# Designing a minibinder for a DUF86 domain-containing protein

How does a binder cover a greasy patch that is ringed with charge? This site on a DUF86 domain-containing protein from Burkholderiaceae is mostly helical, and it mixes nonpolar side chains, which favor burial, with acidic ones, which are costly to strip of water.

Target sequence: MKGKEQRLPDYLGHMVEAIDRIGAYVGPMDKAGFVANMLVVDAVIRNIEVIGEASNKVRKHHRAFADEHPEVPWQGCYEMRSVVAHDYFKVDLDIVWETIKNDLPGMRRDVQALLDRLAREQGAAAPSSQGTGD

Starting minibinder, 85 residues: MDEELERELREVLEEIAERQVKKGGDFFDALSEFKQRQGLKDEPDGSVTLTLDDGRVVRISREDYNYLLSMLHRLMMEEKERRAQ

Computed backbone of the complex, before any changes:
């Protein structure tokens, strides 16, 4: 159990990286271009799954941290997988597009802020002038 | 899920979607409000327990819960589109 706390920054990093990959894959596409490009759609869905898995790891293995930071929807991210891909073959492209445009940017900002704070706290654990935290 | 229960919950989700979109909230904000308002509790067997506004306690399958989440997400999109008109 204690070794799981060493992985917290890894899980947060995985979330940010997956969101950034989604942004790179979609690029300047509009919705019509996105829904017509199944290669990009599949890549986006794969990264939504990565976000959910990493988020669930934080919720399950770093519960106190997740509870302290409700600004990140840890369980909601995990549940998002089921919302965007209801069945194995049934993808709701409108929901995927909405997720990309309106749901992920705020989450990226909040997760990145936590990741930055943890980096400062990790330096503080080696008696440095960087910040403190949980 | 019972059609009457679904109708009651749809009304709650519509209210939440309208409130959240009006104040610039996203799907996660709406989901958080829904969970808090209905006292959502995950059960070990995968089902979800809800406490309705009138105090009734109901238990729905994971599948019905996922359906409600999809409904909430779509209601959010529809409300955003309506307001952009």
């Amino acid at each position: 159990m204690k070794g799981k706390e060493q992985r917290l920054p890894d899980y947060l990093g995985h979330m940010v990286e997956a969101i950034d990959r989604i942004g790179a894959y979609v690029g300047p596409m509009d919705k019509a271009g996105f829904v017509a490009n199944m290669l990009v759609v599949d890549a986006v869905i794969r990264n939504i799954e990565v976000i959910g898995e990493a988020s669930n790891k934080v919720r399950k293995h770093h519960r106190a941290f997740a509870d302290e930071h409700p600004e990140v929807p840890w369980q909601g991210c995990y549940e998002m997988r089921s919302v965007v891909a209801h069945d194995y073959f049934k993808v709701d492209l409108d929901i995927v597009w909405e997720t990309i445009k309106n749901d992920l940017p705020g989450m990226r900002r909040d997760v990145q802020a936590l990741l930055d704070r943890l980096a400062r706290e990790q330096g503080a654990a080696a008696p440095s002038s960087q910040g403190t935290g949980d | 899920m019972d059609e009457e229960l679904e109708r009651e919950l749809r009304e709650v989700l519509e209210e939440i979607a309208e409130r959240q979109v009006k104040k610039g909230g996203d799907f996660f904000d709406a989901l958080s409000e829904f969970k808090q308002r209905q006292g959502l509790k995950d059960e070990p067997d995968g089902s979800v327990t809800l406490t309705l506004d009138d105090g009734r306690v109901v238990r729905i399958s994971r599948e019905d819960y996922n359906y409600l989440l999809s409904m909430l997400h779509r209601l959010m999109m529809e409300e955003k589109e309506r307001r952009a008109q």

All structures and outcomes here are predictions from modelled interfaces, not measurements. Each variant is made from, and compared with, the best so far, called the working design. Mutated residues are always the binder's.

1. K35A replaces Lys35 in helix 2, which forms a salt bridge with target Glu79. Predicted affinity is much higher, and this becomes the working design. Ala35 rests against target Gln75 and Glu79, and the binder shifts: its Phe27 gains target Val83 and Ile95 but loses a backbone hydrogen bond to Asp103. The small side chain probably permits a fit worth more than the salt bridge.

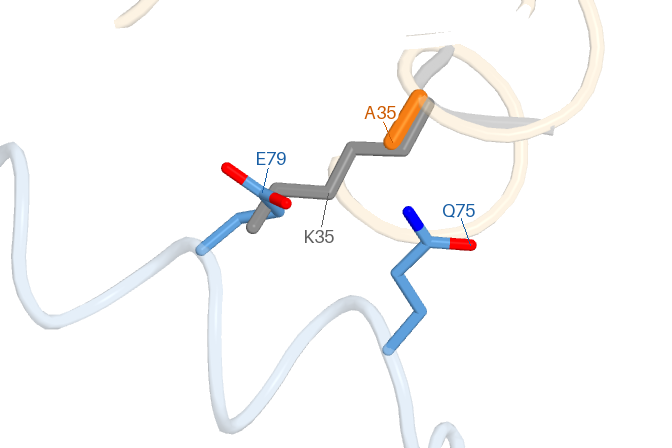
K35A near target Gln75 and Glu79, with the old binder laid onto the new pose (old side chain gray, new orange, target residues blue). The close-ups each come from a single predicted structure, whose polar contacts are dashed; the text counts only contacts that most of the models share.

2. Q36E puts a charge on Gln36 in helix 2, which only grazes target Gln75. The ranking is essentially unchanged, so the mutation is not kept. Glu36 is just as peripheral, which may explain the indifference.

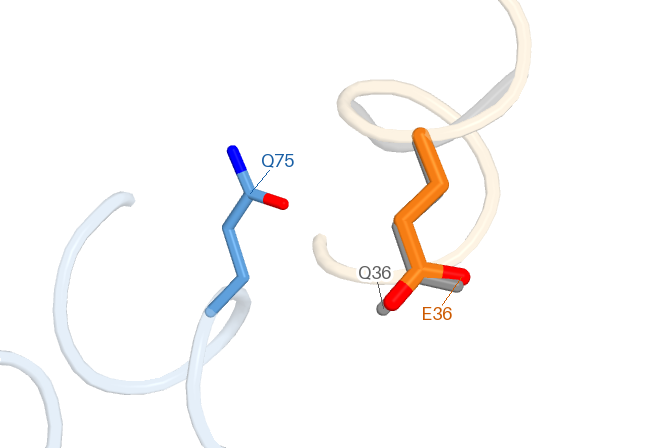
Q36E beside target Gln75.

3. F27P+Y65F alters Phe27 in helix 2, which lies against target Met80, Val83 and Ile95, and Tyr65 in helix 3, which hydrogen-bonds to target Glu79 and touches Ser82. The variant ranks far lower. No reliable binding arrangement emerges; lost ring packing, proline's backbone constraint or the missing hydroxyl could each contribute.

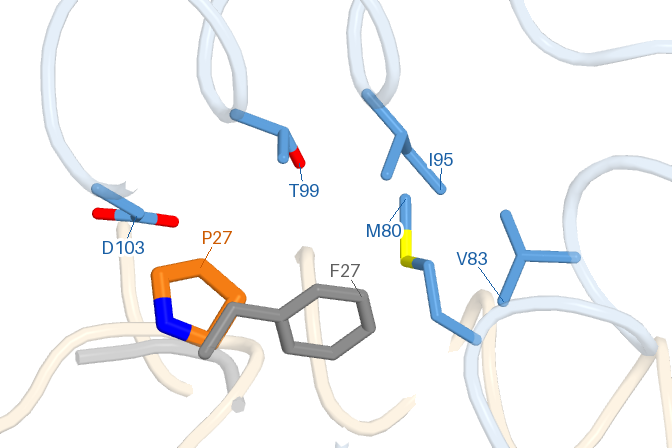
F27P laid onto the earlier pose, near target Met80, Val83 and Ile95.

4. F27H changes Phe27 alone, offering the same nonpolar patch a polar ring. The modelled interaction gets much weaker. His27 instead contacts target Glu98 and hydrogen-bonds to Asp103, apparently a poor exchange for hydrophobic burial.

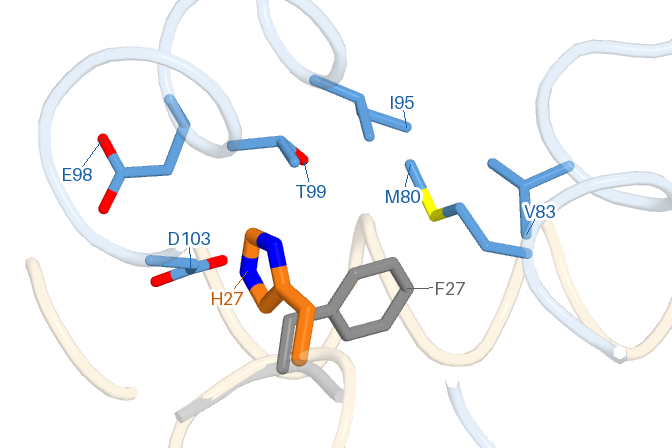
F27H among target Met80, Val83, Ile95, Glu98 and Asp103.

5. L69M lengthens Leu69 in helix 3, which touches target Val83. The predicted effect is negative. Met69 keeps that contact, but binder Phe27 loses it, and binder Arg62 and Tyr65 lose hydrogen bonds to target Ser82 and Glu79, respectively. Leucine's branched shape may keep its neighbors seated.

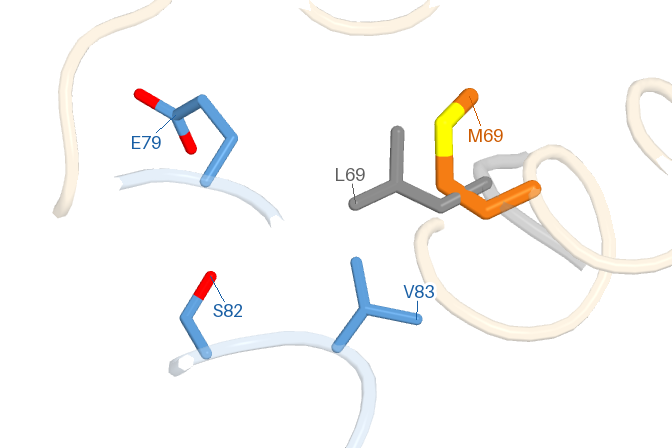
L69M near target Glu79, Ser82 and Val83.

6. F28H+L40F changes Phe28 in helix 2, nestled among target Pro73, Cys77, Met80, Thr99, Asp103, Leu104 and Met107, and loop residue Leu40, which touches target Glu79. Predicted affinity is far lower. His28 hydrogen-bonds to target Asp103 but loses Leu104, while Phe40 stays against Glu79. Polarity in a largely greasy pocket may be costly, though either mutation could be responsible.

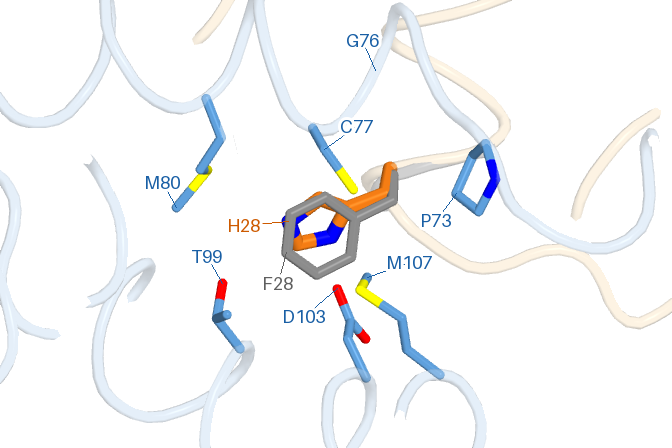
F28H among target Pro73, Cys77, Met80, Asp103 and Met107.

7. L31F enlarges Leu31 in helix 2, which sits against target Gly76, Glu79 and Met80. The change is computed to be highly unfavorable. The binder has no dependable placement, suggesting that the space over the glycine cannot take a ring.

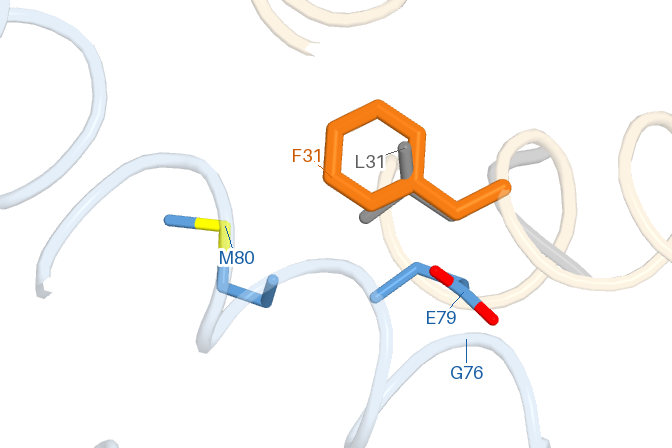
L31F near target Gly76, Glu79 and Met80.

8. M77Y replaces Met77 in helix 3, which leans on target Glu98. This variant ranks lower. Tyr77 finds no lasting partner, although binder Asn66 picks up target His86. A flexible chain probably follows this surface better than a rigid ring.

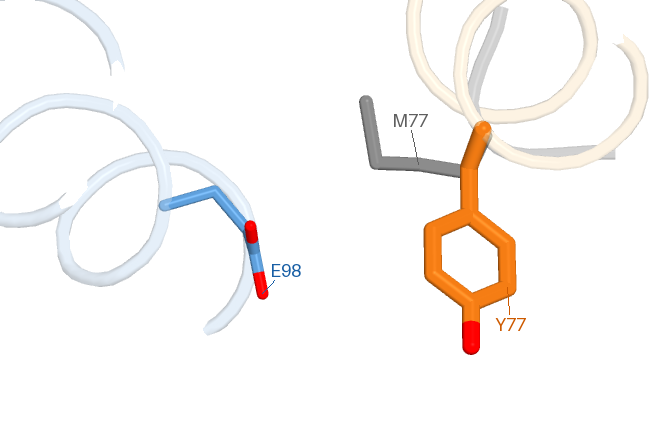
M77Y beside target Glu98.

9. F27M swaps the ring covering target Met80, Val83 and Ile95 for a flexible nonpolar chain. The predicted effect is strongly negative. Of those partners, Met27 retains only Met80, so hydrophobicity seems insufficient without phenylalanine's breadth.

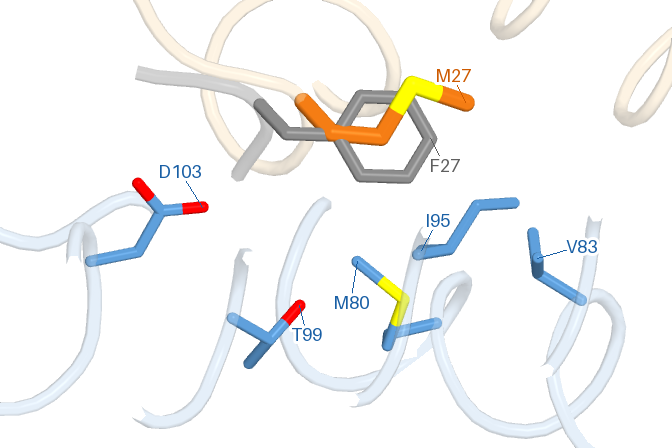
F27M near target Met80, Val83 and Ile95.

10. F28K puts lysine where Phe28 fills the pocket around target Cys77, Met80 and Leu104. The modelled interaction becomes far weaker. No convincing complex forms, probably because burying a charge costs more than nearby target Asp103 can repay.

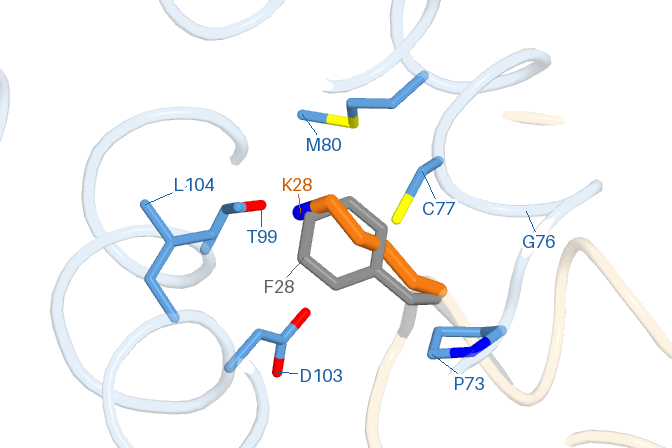
F28K among target Cys77, Met80, Asp103 and Leu104.

11. S70K extends Ser70 in helix 3, which scarcely reaches target Ile95. Predicted affinity is higher, and S70K joins K35A in the working design. Lys70 lies against Ile95 with no new salt bridge, so its hydrocarbon stem is the likely contributor.

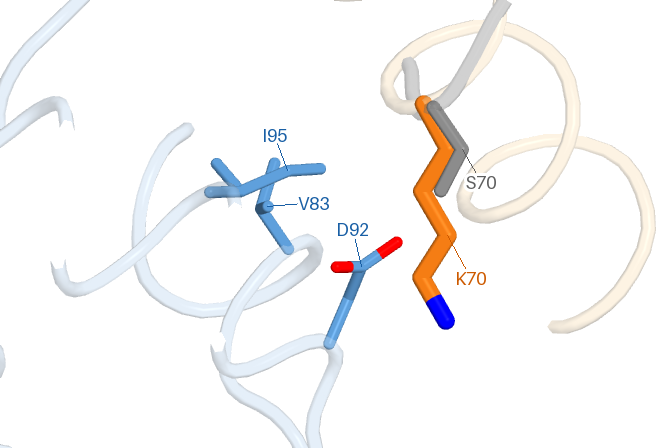
S70K near target Val83, Asp92 and Ile95.

12. L40F, this time alone, enlarges the loop leucine next to target Glu79. It ranks much lower. Phe40 keeps Glu79 and adds target Tyr78, so the contacts do not explain the drop. The result also cautions against blaming variant 6 on His28 alone.

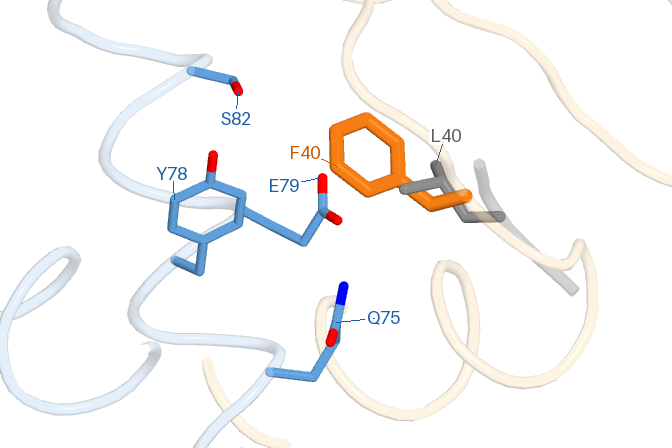
L40F near target Tyr78 and Glu79.

13. H73N shrinks His73 in helix 3, which spans target Ile95 and Glu98. The modelled interaction weakens. Asn73 keeps only Ile95, and although binder Met77 gains contact with target Glu98, that apparently does not replace the ring's coverage.

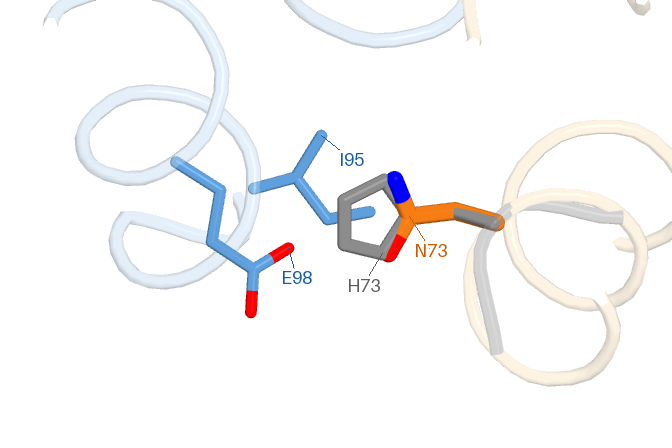
H73N beside target Ile95 and Glu98.

14. F28N+D42K replaces the pocket-filling Phe28 and reverses the charge of Asp42 in strand 1, which sits near target Glu79 and forms a salt bridge with Arg81. The pair is computed to be very unfavorable. The binding geometry is uncertain; an underfilled pocket and a broken salt bridge are both plausible causes.

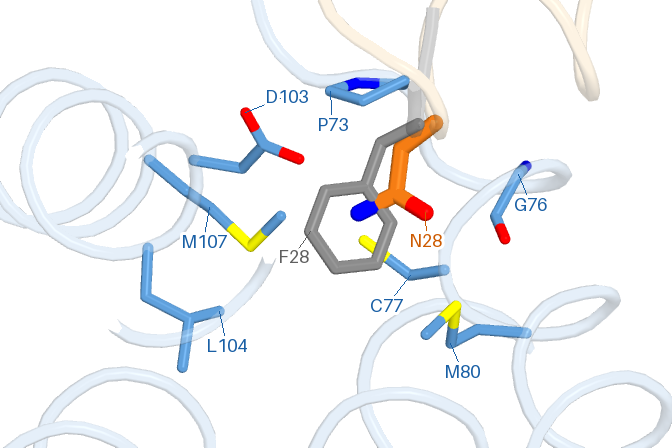
F28N laid onto the earlier pose, among target Pro73, Cys77, Met80 and Leu104.

15. D26S+N66A changes loop residue Asp26, pressed against the like-charged target Asp103, and Asn66 in helix 3, which hydrogen-bonds to the backbone of target Ser82. The predicted effect is positive, and both enter the working design. Ser26 still touches Asp103, while Ala66 only brushes Ser82. Binder Phe27 regains its backbone hydrogen bond to Asp103, and binder Asp29 meets target Pro73. Relief of repulsion is a reasonable explanation, but neither mutation is tested alone.

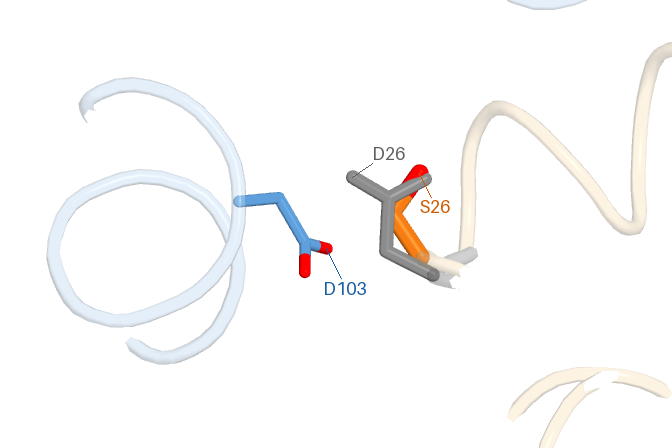
D26S beside target Asp103.

16. S32A removes the hydroxyl of Ser32 in helix 2, which hydrogen-bonds to the backbone of target Gly76. Predicted affinity holds about level, and serine stays. Ala32 touches target Pro73, perhaps offsetting the lost bond.

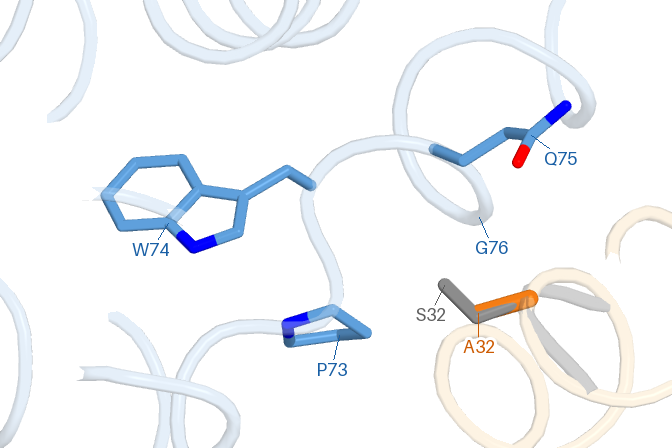
S32A near target Pro73 and Gly76.

17. F28I+L40N puts a smaller nonpolar residue in Phe28's pocket and a polar one in place of Leu40, which now only skims target Gln75 and Glu79. The variant ranks lower. Ile28 keeps much of the pocket and adds target Gly76 but loses Thr99 and Leu104, while Asn40 hardly reaches Gln75. Incomplete filling may be the cost, though L40N could contribute.

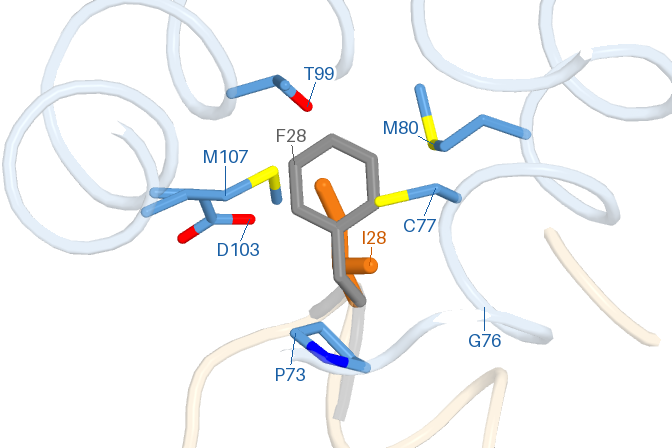
F28I among target Pro73, Gly76, Cys77, Met80 and Met107.

The best design overall is variant 15, carrying D26S+K35A+N66A+S70K. It ranks far higher than the start, and its interface is predicted with confidence.

Final sequence: MDEELERELREVLEEIAERQVKKGGSFFDALSEFAQRQGLKDEPDGSVTLTLDDGRVVRISREDYAYLLKMLHRLMMEEKERRAQ

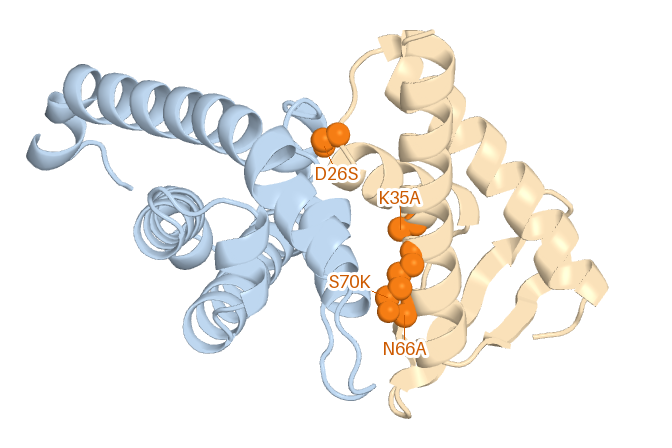
The final complex, with the target pale blue, the binder pale orange and side chains that differ from the start as orange spheres.

The predictions favor a closely fitted nonpolar core on binder helix 2: Phe27 across target Met80, Val83 and Ile95, Phe28 in the pocket lined by target Cys77, Leu104 and Met107, Leu31 over target Gly76, and a small alanine at position 35. On binder helix 3, they favor branched Leu69 against target Val83, long Lys70 and the His73 ring against target Ile95, and flexible Met77 along target Glu98.

Around that core, the best-ranked design places neutral Ser26 beside target Asp103, introduced together with Ala66. It also keeps binder Tyr65 paired with target Glu79 and binder Asp42 with target Arg81, though neither position is varied alone. The predictions argue against replacing either phenylalanine, even where a hydrogen bond is gained, and against putting bulky aromatic rings at binder positions 31, 40 or 77.